The target is TusD, a sulfurtransferase complex subunit from Gammaproteobacteria.

Target sequence: MQRISVLITSSPESLTACLDAVAFCRAAIDEGQSIDQIFFYQAGVYHANGLMDASANEVDLTKAWQSLAAEHAIPLLVCVGAASKRGVVDAEQATQAGLPQHNLFEPFKQVGLGEFFTLLHNSTKLVQF

Starting minibinder sequence: VKIWDELPEEEAVNFSDIGIDVEIEGVDPEKDKVVGALLLYDEDADKYVVYFRLRDENGNPKPAFVYIDSPDDGDYDPNKYYQ

In silico complex, binder last:
Amino acid sequence: MQRISVLITSSPESLTACLDAVAFCRAAIDEGQSIDQIFFYQAGVYHANGLMDASANEVDLTKAWQSLAAEHAIPLLVCVGAASKRGVVDAEQATQAGLPQHNLFEPFKQVGLGEFFTLLHNSTKLVQF
Amino acid sequence: VKIWDELPEEEAVNFSDIGIDVEIEGVDPEKDKVVGALLLYDEDADKYVVYFRLRDENGNPKPAFVYIDSPDDGDYDPNKYYQ
């Protein structure tokens, strides 16, 4: 059984790459593999922005990640430095920084690169989208 | 899509051979083998970080992390340790 860390650097606007990432995770689980983490880095942090309205006529990638994570207890981790630089912040960070609002909500969790490396160490593969 | 796998044991290199002249706590440069590496930019630290997946002389896994000021375009390329 492979233990897989998934790294998402593609923006949700790169729809094909991101749909491939979700499909990869589902296929890996169907084959009996485990997903240790889905880690959002660089432009991938926008997947965790809970205020992006995808209801018009697009697939809602944020809900796809949320559903996948809920079904299989997969952590959805967001690089705190990359997220804050791009205006994606949770309630704690918004309070500490004196910002008026936040836009990152559970089940997404902001973490440092240290957490990414800790989970990656336990994985047998890393796949990047 | 980029896939990262460990190097097979016969292709693993000693840590001393990868060309980083930085001592890392807990790493034995003569005995620890590099089976993977990953270079990321830490936007909070404004520095690059190299993660190494190592195996000690008994085959036990150990991680190592080192912050560097820039990816050196000299002889070091952490991506060559991905397969």
């Amino acid at each position: 059984m492979q233990r897989i860390s998934v790294l998402i650097t593609s923006s949700p606007e790169s729809l094909t790459a991101c749909l491939d990432a979700v499909a990869f995770c589902r296929a890996a689980i169907d084959e009996g593999q485990s997903i240790d983490q889905i880690f959002f880095y660089q432009a991938g942090v926008y997947h965790a922005n809970g205020l992006m309205d995808a209801s018009a006529n697009e697939v809602d990638l944020t809900k796809a990640w949320q559903s996948l994570a809920a079904e299989h207890a997969i952590p959805l981790l967001v690089c705190v430095g990359a997220a804050s630089k791009r205006g994606v912040v949770d309630a704690e960070q918004a309070t500490q920084a004196g910002l008026p609002q936040h836009n990152l909500f559970e089940p997404f969790k902001q973490v440092g690169l240290g957490e990414f490396f800790t989970l990656l160490h336990n994985s047998t593969k890393l796949v990047q989208f | 899509v980029k896939i990262w796998d460990e190097l097979p044991e016969e292709e693993a290199v000693n840590f001393s051979d990868i060309g980083i002249d930085v001592e890392i706590e807990g790493v034995d440069p003569e005995k620890d083998k590099v089976v993977g590496a990953l270079l990321l930019y830490d936007e909070d630290a404004d520095k690059y970080v190299v993660y190494f997946r190592l195996r000690d002389e008994n085959g036990n896994p150990k991680p190592a992390f080192v912050y560097i000021d820039s990816p050196d375009d000299g002889d070091y390329d952490p991506n060559k340790y991905y397969q």

All structures and binding changes here are computed predictions, unconfirmed by measurement.

## Step 1

Is the Y41Q, E43I, Y51L, P63Y variant predicted to bind less well than the starting design, our first reference?

Yes, much weaker binding is predicted. In the reference, binder Glu43 forms a salt bridge with target Arg86, and binder Tyr51 hydrogen-bonds to target His121. Isoleucine and leucine side chains can do neither, but the variant cannot be placed reliably, and no single edit can be blamed.

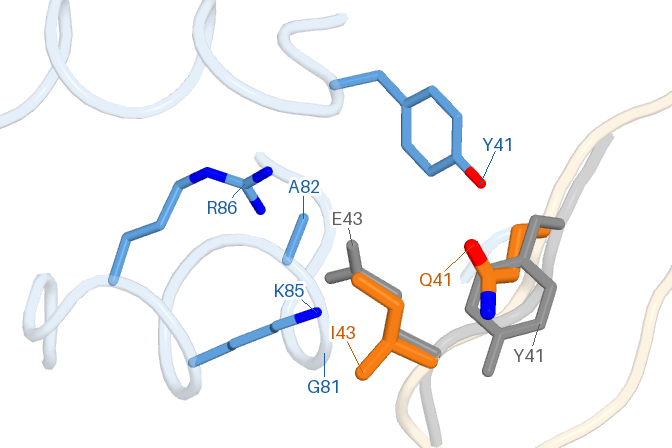
E43I and Y41Q near target Tyr41, Ala82 and Arg86, with old side chains gray, new ones orange and target residues blue. Each close-up shows one of several predicted models, with close polar atoms joined by dashes; only those that persist from model to model count as bonds in the text.

## Step 2

What does E43K do to the interaction?

It is predicted to loosen it. Besides pairing with target Arg86, binder Glu43 rests against Ala82 and hydrogen-bonds to its backbone. The variant's placement is uncertain, but a lysine would plausibly be repelled by target Lys85 and Arg86.

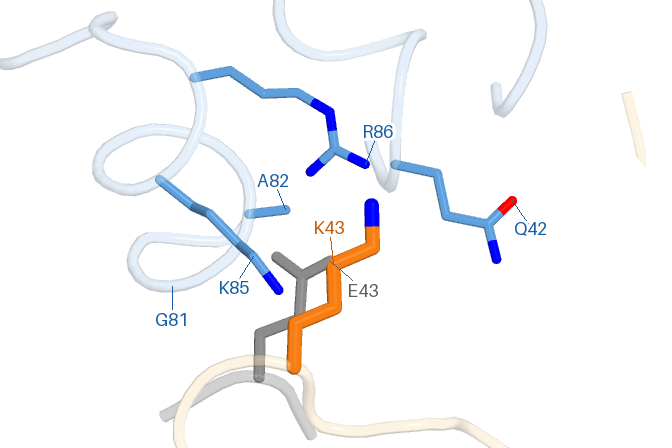
E43K overlaid on the reference pose, near target Ala82, Lys85 and Arg86.

## Step 3

What would you expect from applying D42N, E43W, R53V and F65S together?

Much weaker binding is expected. Binder Asp42 and Phe65 lie against target Leu113 and Phe117, respectively, while binder Arg53 hydrogen-bonds to the target backbone at Leu120, His121 and Ser123. No dependable arrangement emerges for the variant, though shortening residues 53 and 65 and removing Glu43's charge could all contribute.

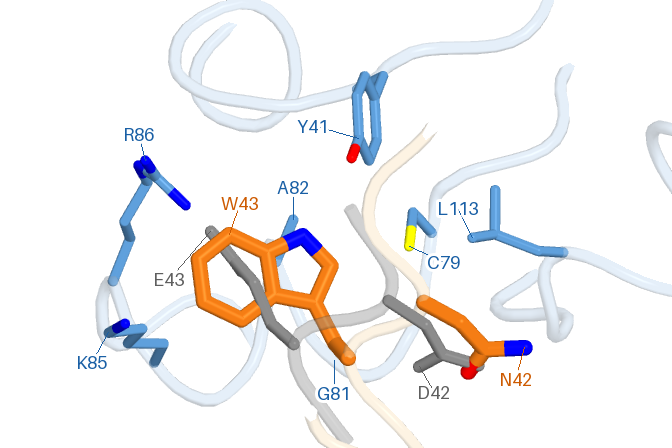
E43W and D42N overlaid on the reference pose, near target Ala82, Arg86 and Leu113.

## Step 4

The L40A, Y41F, R53S, P63D variant and the reference are predicted to bind about equally: true or false?

False; the variant is predicted to bind far worse. Binder Leu40 nestles among target Tyr41, Phe116 and Phe117, and binder Pro63 meets His121. Alanine would probably underfill that aromatic patch, and serine lacks Arg53's reach, but the modelled complex is too uncertain to confirm either idea.

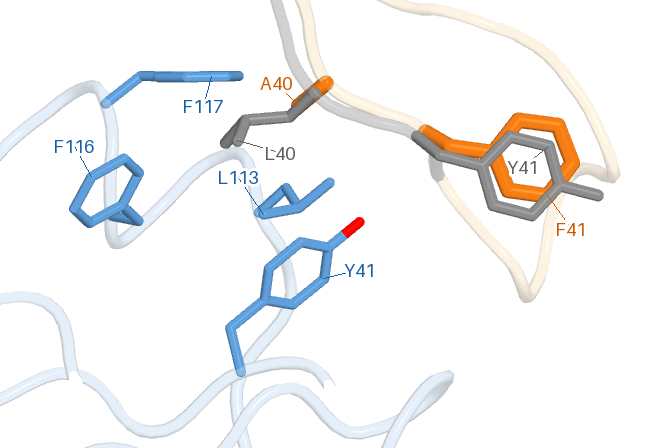
L40A and Y41F near target Tyr41, Phe116 and Phe117.

## Step 5

Is predicted binding tighter or looser after K2L?

Much looser, by prediction. Binder Lys2 pairs backbone to backbone with Gln128 on a target strand. Leucine could make the same hydrogen bond, so that contact does not explain the loss, and the variant yields no trustworthy structure to inspect.

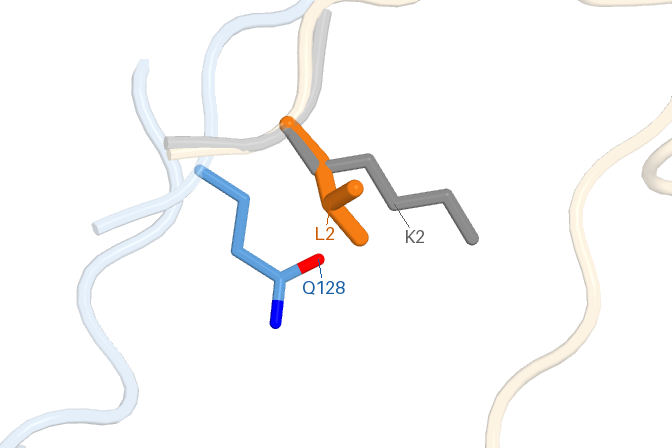
K2L beside target Gln128.

## Step 6

How does the K2M variant compare with the reference?

It is expected to underperform, though less severely than K2L. Again its position on the target is unresolved. Methionine is long and flexible like lysine but neutral, so the two results suggest that charge or polarity matters at binder position 2.

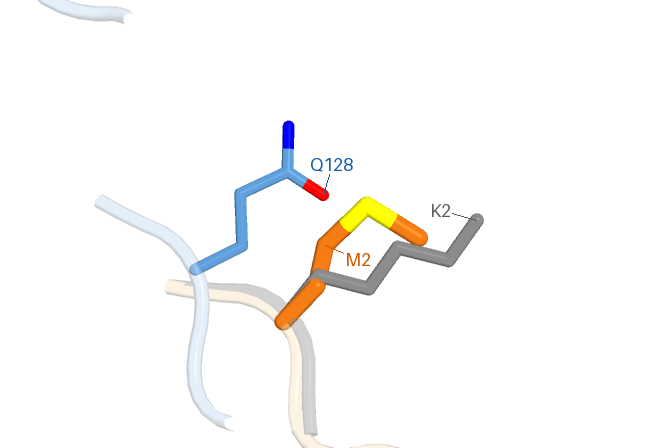
K2M beside target Gln128.

## Step 7

Is weaker binding predicted with K2R, I3M, D5Q and D44A?

No; much better binding is predicted, and this variant becomes the reference. Binder Arg2 keeps the backbone bond to target Gln128. Where Ile3 only grazes the target strand, Met3 lies against its Lys125 and Val127. Gln5 gives up Asp5's salt bridge to target Lys125, and Ala44, like Asp44, hardly reaches Gly81. Methionine's added packing is a plausible contributor, but it is not tested alone.

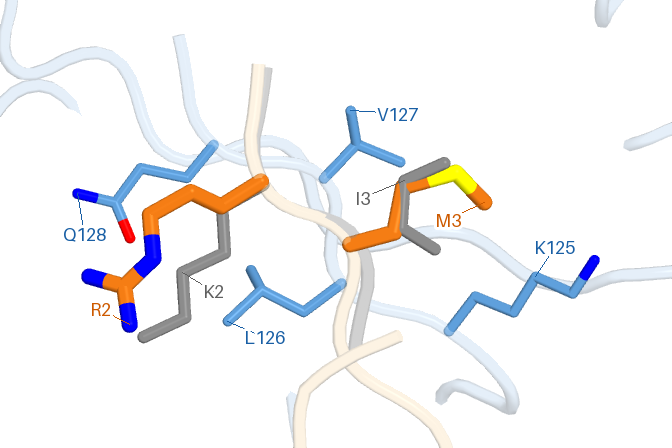
K2R and I3M along target Lys125 through Gln128.

## Step 8

What does E43N do to the interaction?

It loosens the modelled interaction. Binder Asn43 sits against target Gly81 and Ala82 but loses the Arg86 salt bridge and the bond to Ala82's backbone. Together with E43K, this suggests that the site favors a negative charge over mere polarity.

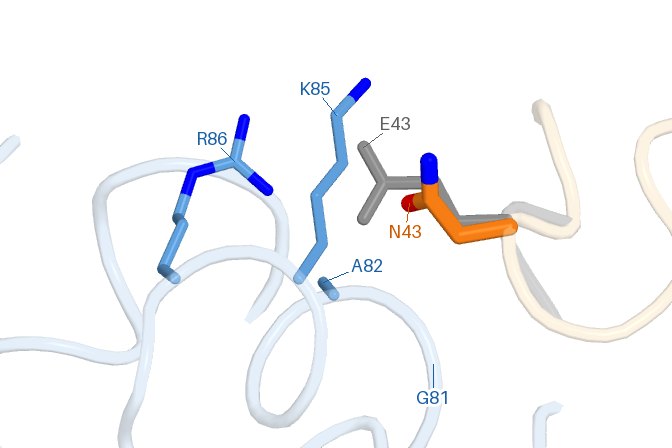
E43N near target Gly81, Ala82 and Arg86.

## Step 9

What would you expect from L40E, Y51L, K62L and Y82Q?

Far weaker binding is expected. Binder Lys62 and Tyr82 only skim the target, whereas Leu40 occupies its aromatic patch and Tyr51 spans its Phe117, Leu120 and His121. Burying a charge at 40 and removing the ring at 51 are likely costs, although the variant has no reliable placement to show this.

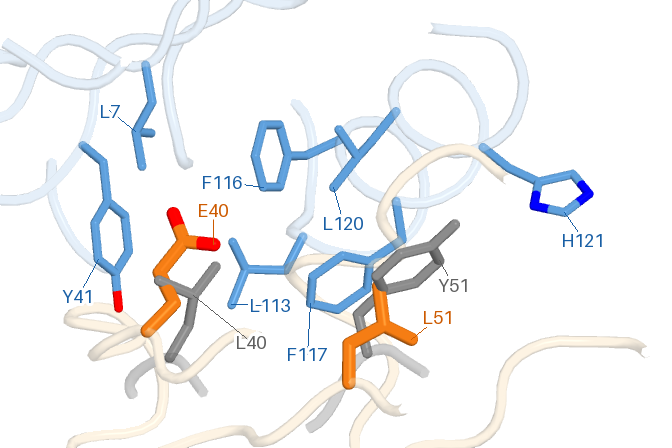
L40E and Y51L overlaid on the reference pose, near target Phe116, Phe117, Leu120 and His121.

## Step 10

The L40F, Y41I, P61Q, K62R variant is expected to bind about as well as the reference: true or false?

False; it is computed to bind worse. Binder Phe40 keeps leucine's aromatic partners, Ile41 keeps the backbone bond to target Tyr41, Gln61's backbone gains a bond to target His121, and Arg62 stays peripheral. Elsewhere, binder Leu38 leaves target Phe116, and Tyr51 loses its bond to His121. The bulkier Phe40 may displace its neighbors, but the other edits could also be responsible.

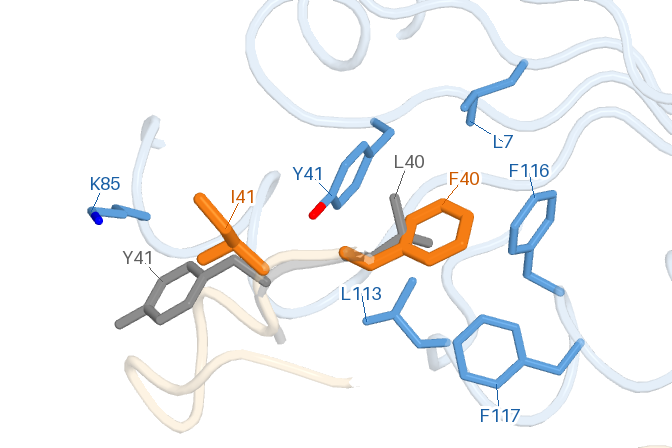
L40F and Y41I near target Tyr41, Phe116 and Phe117.

## Step 11

Is modelled binding tighter or looser after W4K?

Far looser, the prediction says. Like Trp4, binder Lys4 touches target Leu126 and pairs with its backbone, but binder Leu40 loses contact with target Tyr41. A slim, charged chain presumably covers the nonpolar Leu126 less well than a broad indole ring.

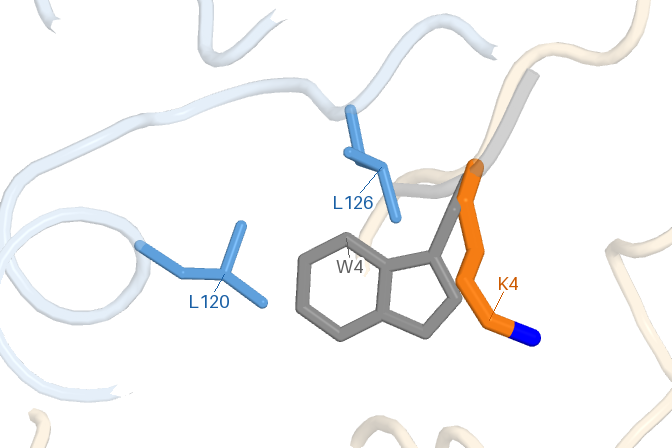
W4K near target Leu120 and Leu126.

## Step 12

How do R2K, N14P, R53K and F65R together affect the binder?

The variant is predicted to underperform the reference. Binder Lys53 keeps backbone bonds to target His121 and Ser123 but misses Leu120, and Arg65 puts a charge against target Phe117. Lys2 retains the strand pairing, and Pro14 makes no lasting contact. Binder Leu40 and Glu43 lose packing against target Phe117 and Ala82, respectively. New bonds, from binder Glu6 to target Thr124 and from Glu43 to target Tyr41, apparently do not compensate.

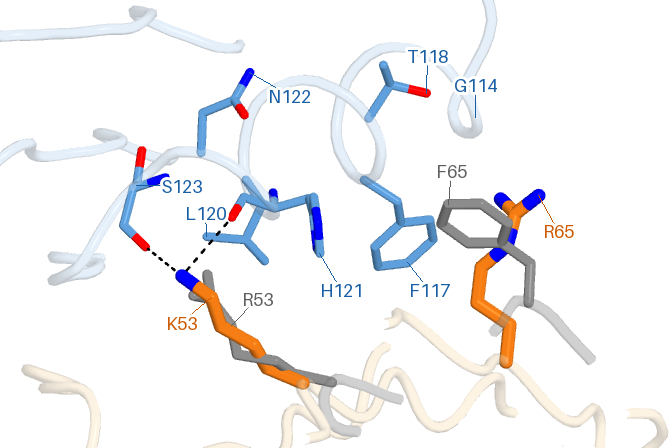
R53K and F65R near target Phe117, Leu120, His121 and Ser123.

## Step 13

Is the R53Y variant predicted to bind less well than the reference?

Yes, a large loss is predicted. Binder Arg53 bonds to the backbone where a target helix ends, a place where exposed carbonyl oxygens suit a positive hydrogen-bond donor. Tyr53 loses those bonds and only brushes target His121, while binder Tyr51 also loses its bond to His121. Capping this helix appears important.

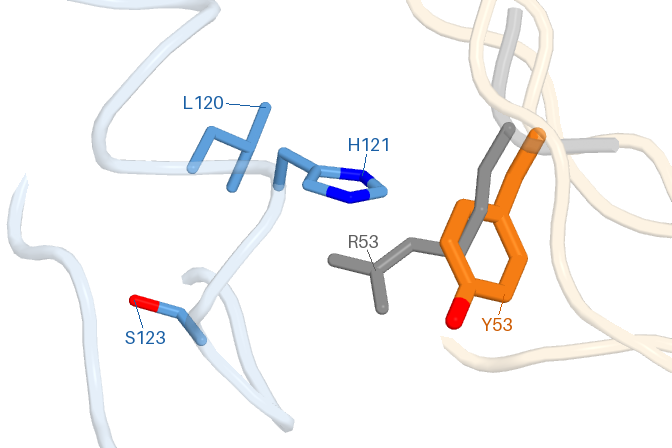
R53Y near target Leu120, His121 and Ser123.

## Step 14

What does W4D do to the interaction?

It is computed to loosen it greatly. Binder Asp4 keeps the strand pairing with target Leu126, and even adds a bond to that backbone and contact with Lys125. However, binder Leu40 parts from target Tyr41, and Arg53 from His121. As with W4K, the large ring seems to help seat the wider interface.

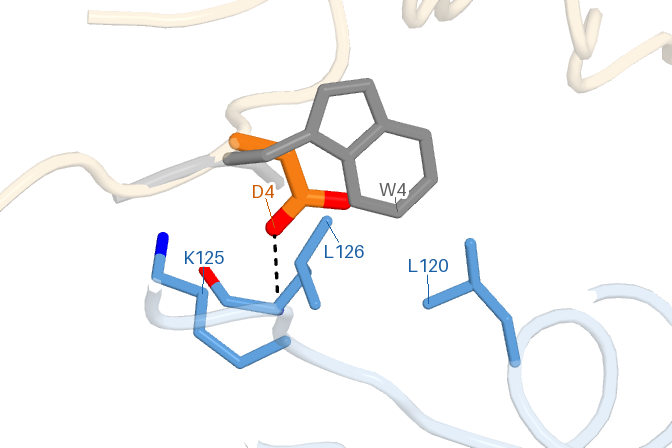
W4D near target Leu120, Lys125 and Leu126.

## Step 15

What would you expect if V49Y were applied?

Much stronger binding is expected; this variant becomes the reference. Binder Val49 touches only target Phe117, whereas Tyr49 reaches Leu113 as well. These residues lie a turn apart on one helix face, and the larger ring probably covers nonpolar surface that valine leaves open.

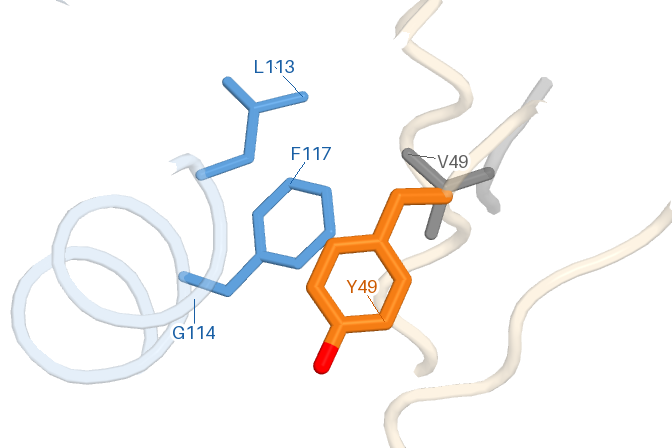
V49Y near target Leu113, Gly114 and Phe117.

## Step 16

The R2K, L7N, Y49V, Y81F variant and the reference are expected to bind about equally: true or false?

False; predicted binding is far worse. Binder Val49 no longer reaches target Leu113, and binder Leu38 and Leu40 lose some packing, though Ala44 and Phe65 gain contact with target Gly81 and Gly114. Binder positions 7 and 81 have no persistent target contact before or after. Given step 15, reversing V49Y is the likeliest cause.

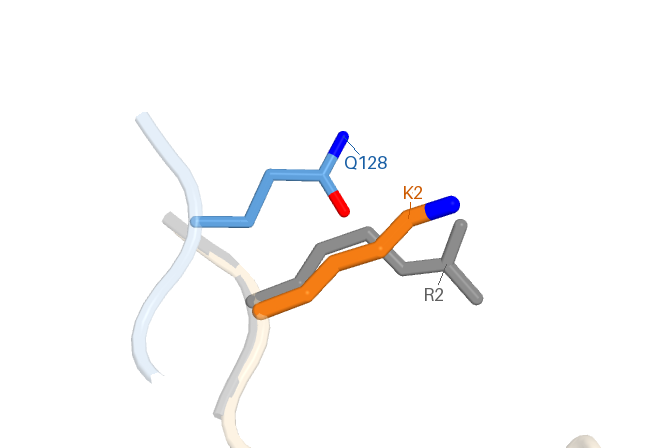
R2K beside target Gln128.

## Step 17

Is predicted binding tighter or looser after P61K?

Tighter, by prediction, and the edit joins the reference. Binder Pro61 scarcely reaches target His121, while Lys61 lies against it and hydrogen-bonds to its backbone. A flexible, positive side chain plausibly suits the same helix end that binder Arg53 engages.

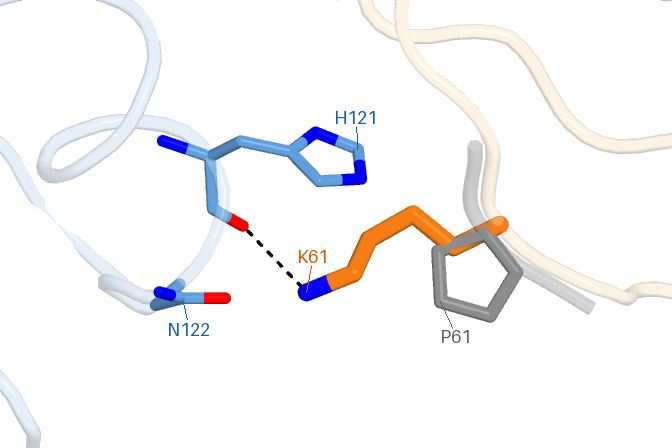
P61K near target His121 and Asn122.

## Step 18

How does the D42W variant compare with the reference?

It is expected to fall far short. Binder Asp42 rests against target Leu113, but Trp42 loses that contact and only grazes target Tyr41. Neighboring Glu43 stops packing against target Ala82 and Lys85, and binder Trp4 replaces Met3 against target Lys125. Tryptophan may simply be too bulky at position 42.

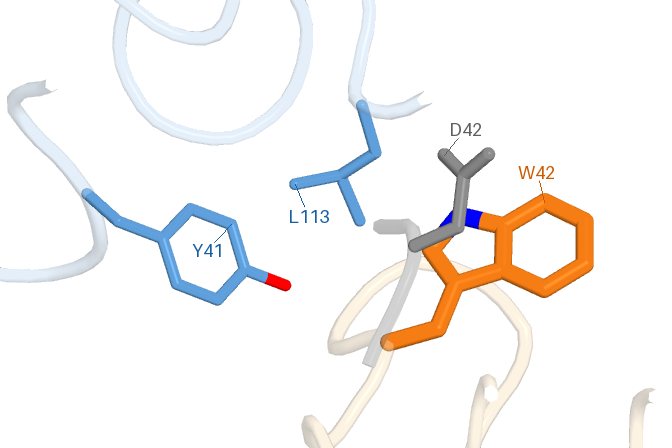
D42W near target Tyr41 and Leu113.

## Step 19

Is weaker binding predicted from R2K alone?

No, comparable binding is predicted, and the reference keeps Arg2. Binder Lys2 preserves the backbone bond to target Gln128 and also leans against it, while binder Met3 slips off target Lys125. Either positive residue seems to serve, which suggests that the other edits drive the outcomes of steps 7, 12 and 16.

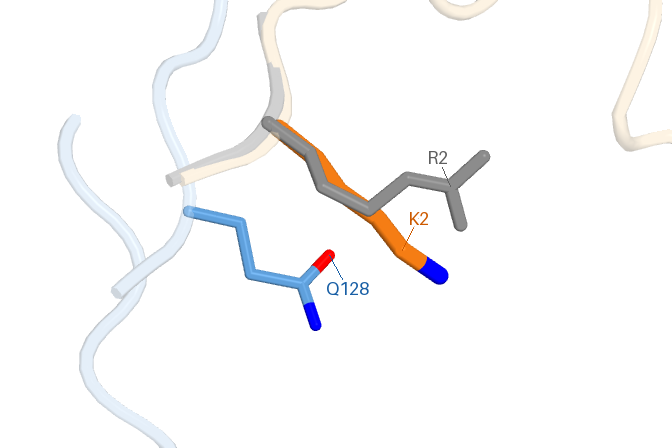
R2K next to target Gln128.

## What the target wants

The best design in the series comes from step 17. It carries K2R, I3M, D5Q, D44A, V49Y and P61K, has a confidently modelled interface, and is predicted to bind far better than the start.

Final sequence: VRMWQELPEEEAVNFSDIGIDVEIEGVDPEKDKVVGALLLYDEAADKYYVYFRLRDENGNKKPAFVYIDSPDDGDYDPNKYYQ

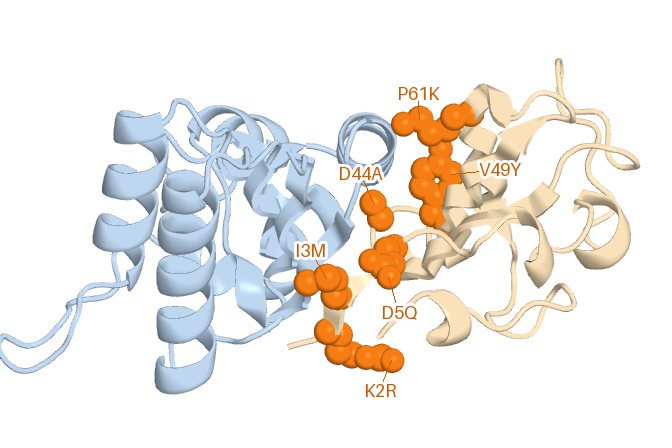
The whole final complex, with the target pale blue, the binder pale orange and side chains that differ from the start as orange spheres.

The predictions favor a binder whose first strand pairs with target Leu126 and Gln128. Side chains matter even where the backbone makes the bonds: binder position 2 does best with arginine or lysine, and position 4 with tryptophan. Met3, Gln5 and Ala44 are supported only as a group.

Against the target's nonpolar helix face, from Leu113 to Leu120, the favored design sets Leu38, Leu40, Tyr49, Tyr51 and Phe65. The evidence is clearest for tyrosine over valine at 49, since positions 40, 51 and 65 change only in combinations and 38 is never varied.

Around that patch, the predictions favor complementary charge: binder Arg53 and Lys61 at the helix end near target His121, and binder Glu43 opposite target Arg86. They disfavor leucine or methionine at 2, a charged residue at 4, tryptophan at 42, loss of the acid at 43 and tyrosine at 53.